Scientist: The target is a Methylophaga thiooxydans protein of the sensors of blue-light using FAD family.

Target sequence: MKINNNIRLIYFSQSLPSLSKADIENILLESRQNNEKIDVSGILCFGGSDFIQVLEGEESTIISLYAKILKDTRHQSCQLLDIHFADSRLFEKWSMGFVERSKADFEKLHLILNQSKKSNKLASSEITTLLKTYLGSNQ

Starting minibinder: MELAEKFAEAYKKADPKSRALLRPLLGALERFVSENGEDTNPKKFKEYLKKKYGIDDPKFDKLFEQ

Modelled complex:
Amino acid sequence: MKINNNIRLIYFSQSLPSLSKADIENILLESRQNNEKIDVSGILCFGGSDFIQVLEGEESTIISLYAKILKDTRHQSCQLLDIHFADSRLFEKWSMGFVERSKADFEKLHLILNQSKKSNKLASSEITTLLKTYLGSNQ
Amino acid sequence: MELAEKFAEAYKKADPKSRALLRPLLGALERFVSENGEDTNPKKFKEYLKKKYGIDDPKFDKLFEQ
Repeated sequence: MKINNNIRLIYFSQSLPSLSKADIENILLESRQNNEKIDVSGILCFGGSDFIQVLEGEESTIISLYAKILKDTRHQSCQLLDIHFADSRLFEKWSMGFVERSKADFEKLHLILNQSKKSNKLASSEITTLLKTYLGSNQ
Repeated sequence: MELAEKFAEAYKKADPKSRALLRPLLGALERFVSENGEDTNPKKFKEYLKKKYGIDDPKFDKLFEQ
């Protein structure tokens, strides 16, 4: 029996210059273990020195998780892009999916973010569609 | 307890009407933490909300009680 209070949260952040490939692998390992325990799904997209992450799960769980993310010293300049109630999950197969993309691919994502005339809902939809496409291509 | 953790705990305990008031503040919280680091006390956040967003609502005083 599933309560329909699932939310989807999308944020952007910058990795620290000192962050290594091994650090990213550790972030993924930790995220996958933690997210499984609390029934969270999502995707982490890394390109250049930027992260975009989508998190899906129960309302209060996602708020608590994001509060911890804001304090995480492995990134900086967090920007909440959108948070909304969702009827179903987009990334339920993954406790944390991972995609690495080029700087050019991230420029597309930044363009969507910088379109001042679009609502956050529309920008969020375009970003999640691109991220899901990236996962499908790399599997 | 740091401000982001206090926010999350308040959200978890809040009824649906209170959560609807808190949810829009998450972006402001994120920007406040980004600008002020870990020295993020509730009084400074309340002043930030007032200064940047014009938010001065007594309903939020309990969110940040010690």

Nothing here is measured; all structures and effects on binding are computed predictions.

How do the binder swaps E2D and A4P affect the starting design?

Colleague: E2, in a loop, forms a salt bridge with target K71, and A4, in helix 1, rests on target A67. The mutant probably outperforms the start and becomes the current lead. D2 keeps the bridge, P4 touches both A67 and K71, and binder L29 gains target L70. Proline may suit the beginning of this helix, but neither swap can be credited alone.

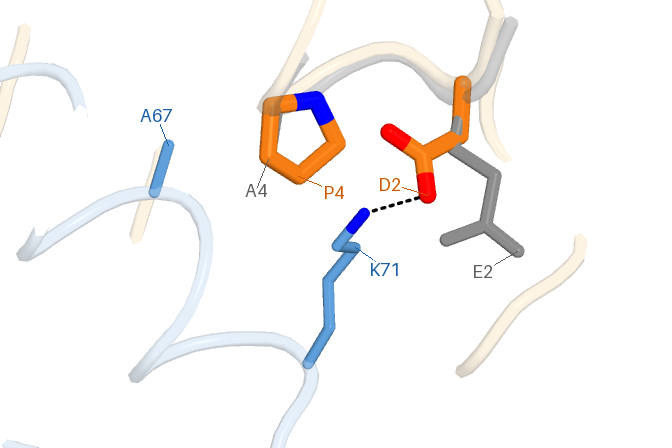
E2D and A4P beside target A67 and K71, with old side chains gray, new ones orange and target residues blue. Each close-up shows one of several predicted models, with close polar atoms joined by dashes; the text follows the consensus of the predictions, so the two can differ.

Scientist: Do P4A, L26P and E30K push affinity up or down?

Colleague: P4 touches target A67 and K71. In helix 2, L26 lies against target Y66 and L80, while E30 touches target L70 and C78 and hydrogen-bonds to the backbone of Q79 and L80. Predicted affinity goes far down, with no reliable binding arrangement. Proline may disrupt helix 2, though the other swaps could contribute.

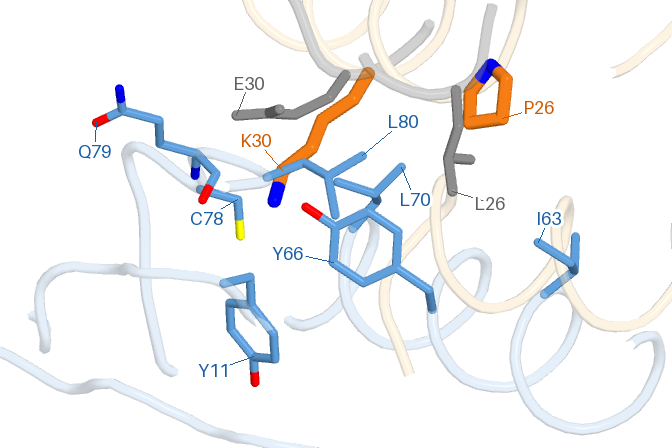
E30K and L26P overlaid on the earlier pose, near target Y66, L70, Q79 and L80.

Scientist: Is binding preserved, improved or reduced after D2K, Y11K and E30V?

Colleague: D2 pairs with target K71, and E30 holds the target backbone. Y11, in helix 1, hydrogen-bonds to target E59 and touches S60 and I63. Predicted binding is greatly reduced, and no convincing complex emerges. Repulsion between K2 and target K71, or loss of the tyrosine ring, could be responsible.

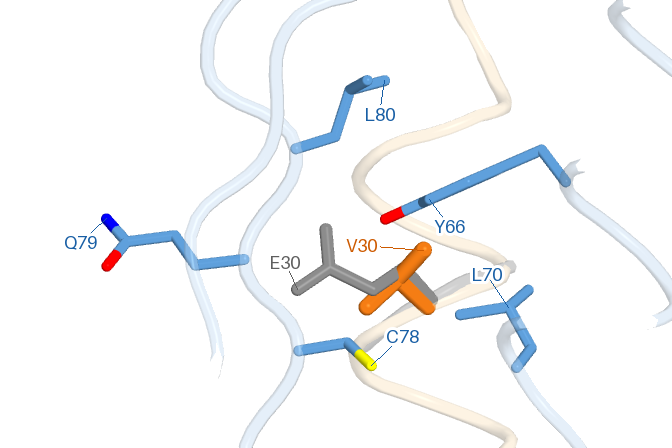
E30V overlaid on the earlier pose, near target L70, C78, Q79 and L80.

Scientist: Does E30A alone improve binding, or is it a liability?

Colleague: It removes the glutamate that bonds to target Q79 and L80. It improves predicted binding and joins the current lead. A30 sits against target Y66 and L70. Alanine favors helices and may suit this nonpolar patch better than a charge that must shed water.

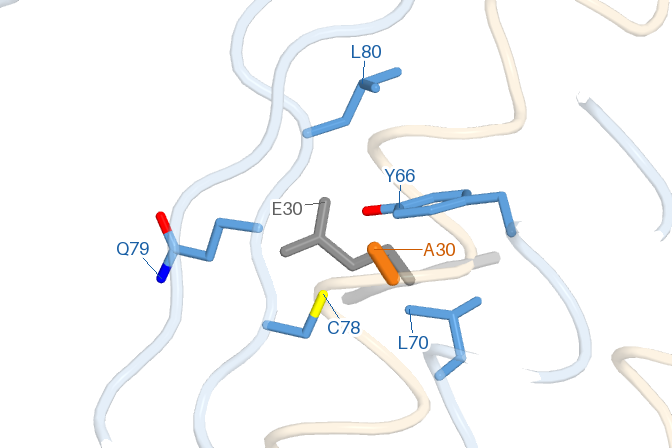
E30A beside target Y66, L70, C78, Q79 and L80.

Scientist: Would A8I, R19Y and S34Q be worth keeping?

Colleague: A8, in helix 1, touches target S64. In helix 2, R19 forms a salt bridge with target E59, and S34 meets target S77. No, modelled binding declines sharply, leaving the binder's placement uncertain. Crowding at position 8 or the missing charge at 19 might explain it.

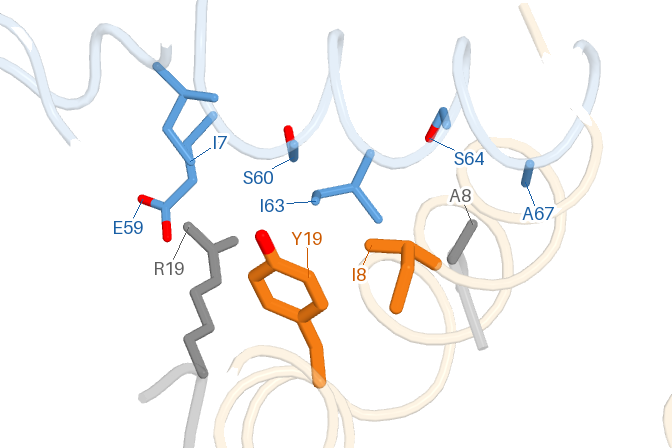
A8I and R19Y overlaid on the earlier pose, near target E59 and S64.

Scientist: Will A8E, R23M and A30G let the binder engage more strongly?

Colleague: A8 meets target S64, and A30 meets target Y66 and L70. R23, in helix 2, pairs with target E59 and lies on I83 and F85. No, far less strongly, by prediction. Binder E8 and K12 hydrogen-bond to S64, and M23 touches target I7, E59, I83 and F85. But its salt bridge is gone and G30 only grazes target L70 and C78, losses that plausibly outweigh the gains.

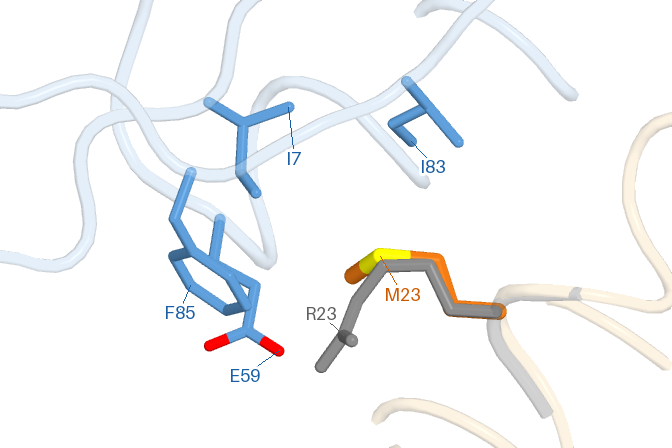
R23M beside target I7, E59, I83 and F85.

Scientist: How does L26A compare with the current lead?

Colleague: L26 rests on target Y66 and L80. The mutant probably matches the lead, so leucine stays. A26 loses L80 but keeps Y66, adding a hydrogen bond from its own backbone, while binder S34 bonds to the backbone of target C78. These gains may offset the lost packing.

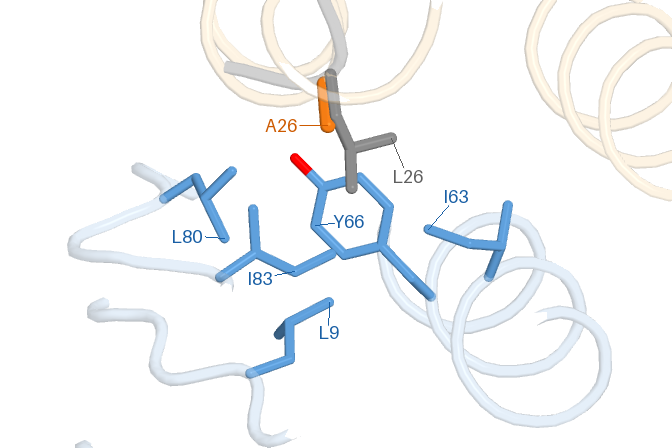
L26A beside target Y66 and L80.

Scientist: What's your opinion of P4W: affinity up or down?

Colleague: P4 sits against target A67 and K71. Far down, in the prediction. W4 bonds to the backbone of target I63 and touches Y66, A67, L70, L80 and I83, but the binder shifts and D2 loses target K71. The large ring seems to win its contacts by displacing the rest of the interface.

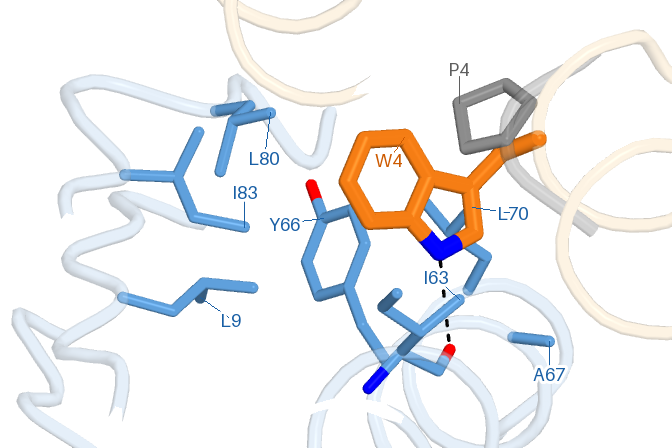
P4W near target I63, Y66, A67 and L80, with the old binder overlaid on the new pose.

Scientist: Following A8L and R23F, is binding preserved, improved or reduced?

Colleague: A8 touches target S64, and R23 spans target E59, I83 and F85. Computed binding is severely reduced, with no dependable pose. Phenylalanine cannot replace the salt bridge, and leucine may be too bulky at position 8, but their effects cannot be separated.

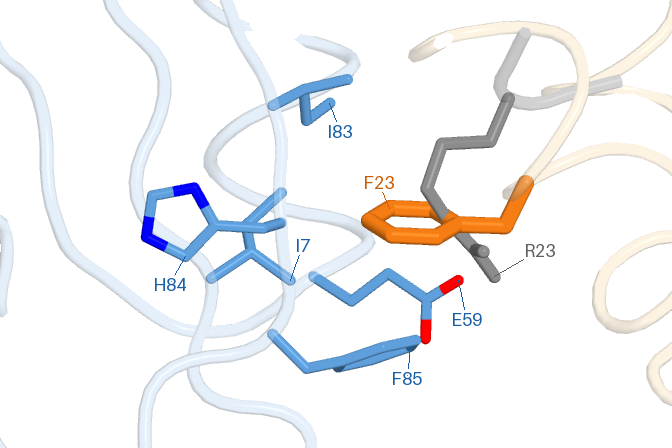
R23F near target E59, I83 and F85.

Scientist: Are R23L and G27I an improvement or a liability?

Colleague: R23 pairs with target E59, while G27, in helix 2, just brushes target L80. They are a major predicted liability, and the binder finds no clear placement. Beyond the lost charge, a branched side chain at 27 might hold the helix away from the target.

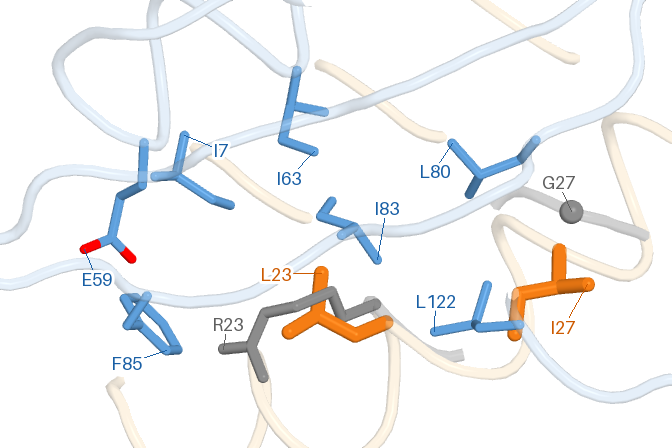
R23L and G27I near target E59, L80, I83 and F85.

Scientist: If Y11R, K12Q and R23M were adopted, would they be worth keeping?

Colleague: Y11 and R23 both engage target E59, and K12, in helix 1, skims target S60. No, predicted binding declines. The binder sits differently, with R11 bridging to E59, Q12 touching target N5, and M23 on target I83, H84 and F85. The new bridge apparently does not make up for the original arrangement.

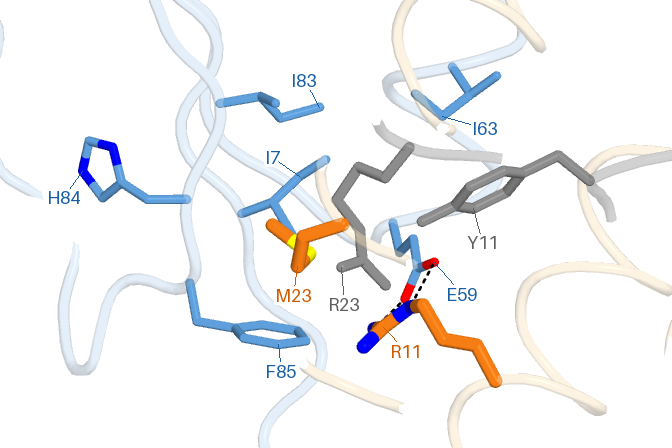
R23M and Y11R beside target E59, I83, H84 and F85.

Scientist: Will S34N make the binder engage more strongly?

Colleague: S34 touches target S77. No, it is expected to bind about as strongly, so the current lead stands. N34 keeps S77 and bonds to the backbone of target C78, while binder L26 and A30 each lose some packing and L26 gains other contacts. The changes seem to cancel.

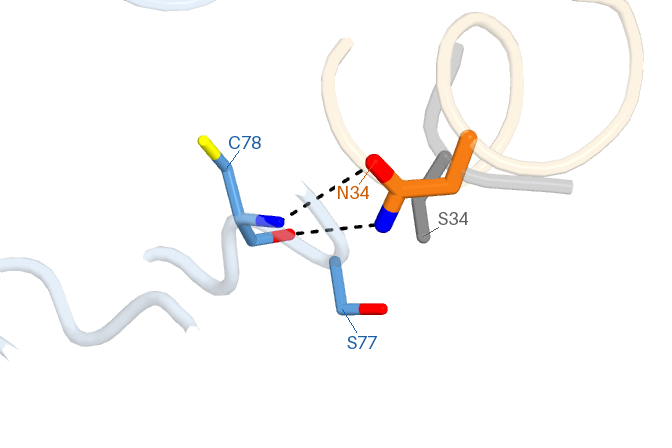
S34N beside target S77 and C78.

Scientist: How do P4M and F7M fare against the current lead?

Colleague: P4 meets target A67 and K71, and F7, in helix 1, covers target I63. The mutant probably underperforms by a wide margin. It takes a different pose, with M4 on target I63, Y66 and L80 and M7 scarcely reaching I63. As with tryptophan, a large nonpolar residue at 4 may pull the binder out of place, though losing F7 could also matter.

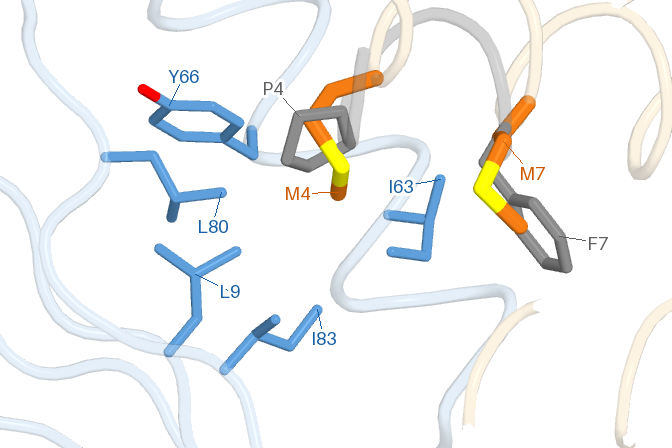
P4M and F7M near target I63, Y66 and L80, with the old binder overlaid on the new pose.

Scientist: Do L26A, A28P and E38P move affinity up or down?

Colleague: L26 touches target Y66 and L80. Neither A28, in helix 2, nor E38, in a loop, has a lasting target contact. Predicted affinity goes up, and all three enter the current lead. A26 packs against and backbone-bonds to Y66, P38 reaches target K71, and S34 bonds to the backbone of target C78. A8 loses target S64, and A30 loses Y66. Since L26A alone is neutral, one or both prolines probably contribute, perhaps by adjusting the backbone's shape.

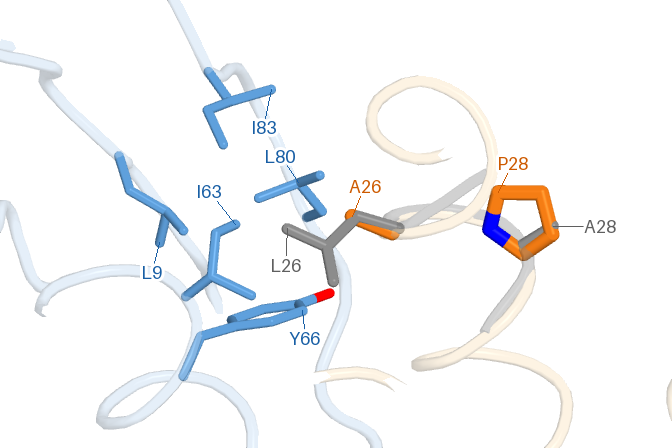
L26A and A28P with target I63, Y66 and L80.

Scientist: Is binding preserved, improved or reduced with R19K and S34N?

Colleague: R19 bridges to target E59, and S34 bonds to target C78. Predicted binding is preserved, and neither swap is carried forward. K19 touches E59 without the bridge, while N34 keeps the bond and adds target S77. Either that bridge is dispensable or the added contacts compensate.

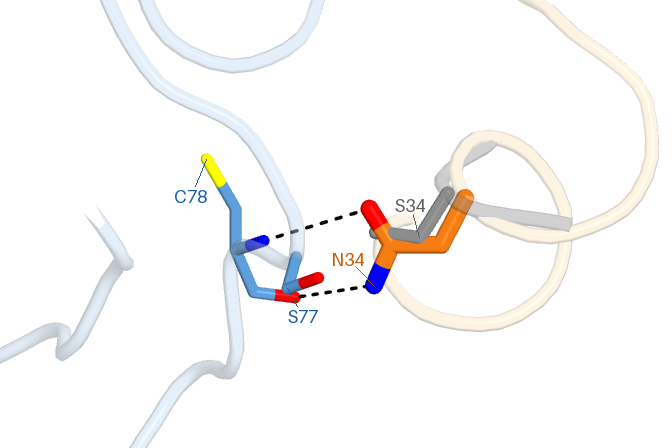
S34N beside target S77 and C78.

Scientist: Do Y11A and P16Q help binding, or are they a liability?

Colleague: Y11 bonds to target E59 and leans on I63, while P16, in helix 2, makes no consistent contact. They are a serious predicted liability, with no trustworthy pose. Losing tyrosine's ring and hydroxyl is a likely cause, although P16 may help shape the binder.

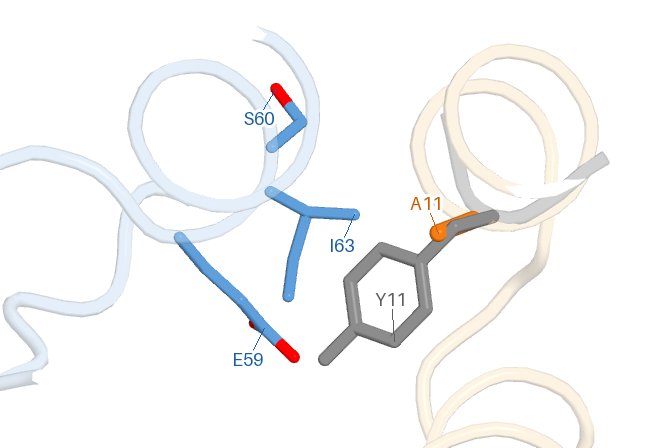
Y11A overlaid on the earlier pose, near target E59, S60 and I63.

Scientist: Which design is best overall?

Colleague: The one carrying E2D, A4P, L26A, A28P, E30A and E38P. It is predicted to bind far better than the start, with a confidently modelled interface.

Final sequence: MDLPEKFAEAYKKADPKSRALLRPLAGPLARFVSENGPDTNPKKFKEYLKKKYGIDDPKFDKLFEQ

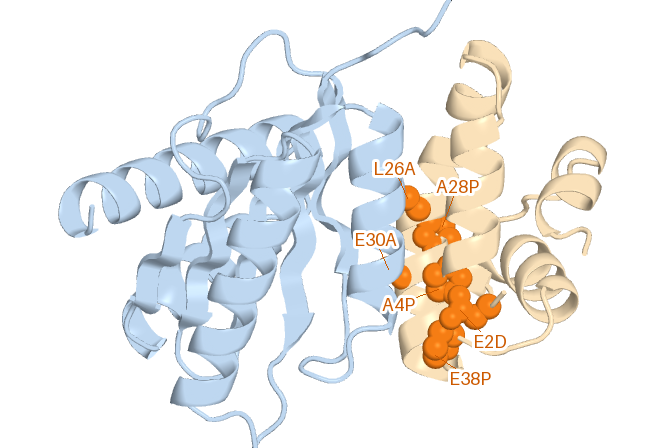
The final complex, with the target pale blue, the binder pale orange and side chains that differ from the start as orange spheres.

Scientist: What does this target want from a binder?

Colleague: The predictions favor complementary charges around a closely fitted nonpolar surface. Target K71 takes the acidic binder residues D2 and E5, with P4 and P38 packed alongside. Target E59 takes a hydrogen bond from binder Y11 and salt bridges from R19 and R23. Every mutant replacing Y11 or R23 fares worse, though neither is changed alone, whereas lysine at 19 appears tolerable.

Between these sites, the binder's aromatic F7 and Y11 cover target I63, and L29 meets target L70. Alanine suffices at binder position 26, against target Y66, and beats glutamate at 30. Serine or asparagine at 34 can bond to the backbone of target C78.

The predictions disfavor bulk at binder position 4. Less certainly, because the swaps come in combinations, they disfavor larger residues at 8 and 27, proline at 26 and glycine at 30. Extra contacts appear to offer little when they displace the binder.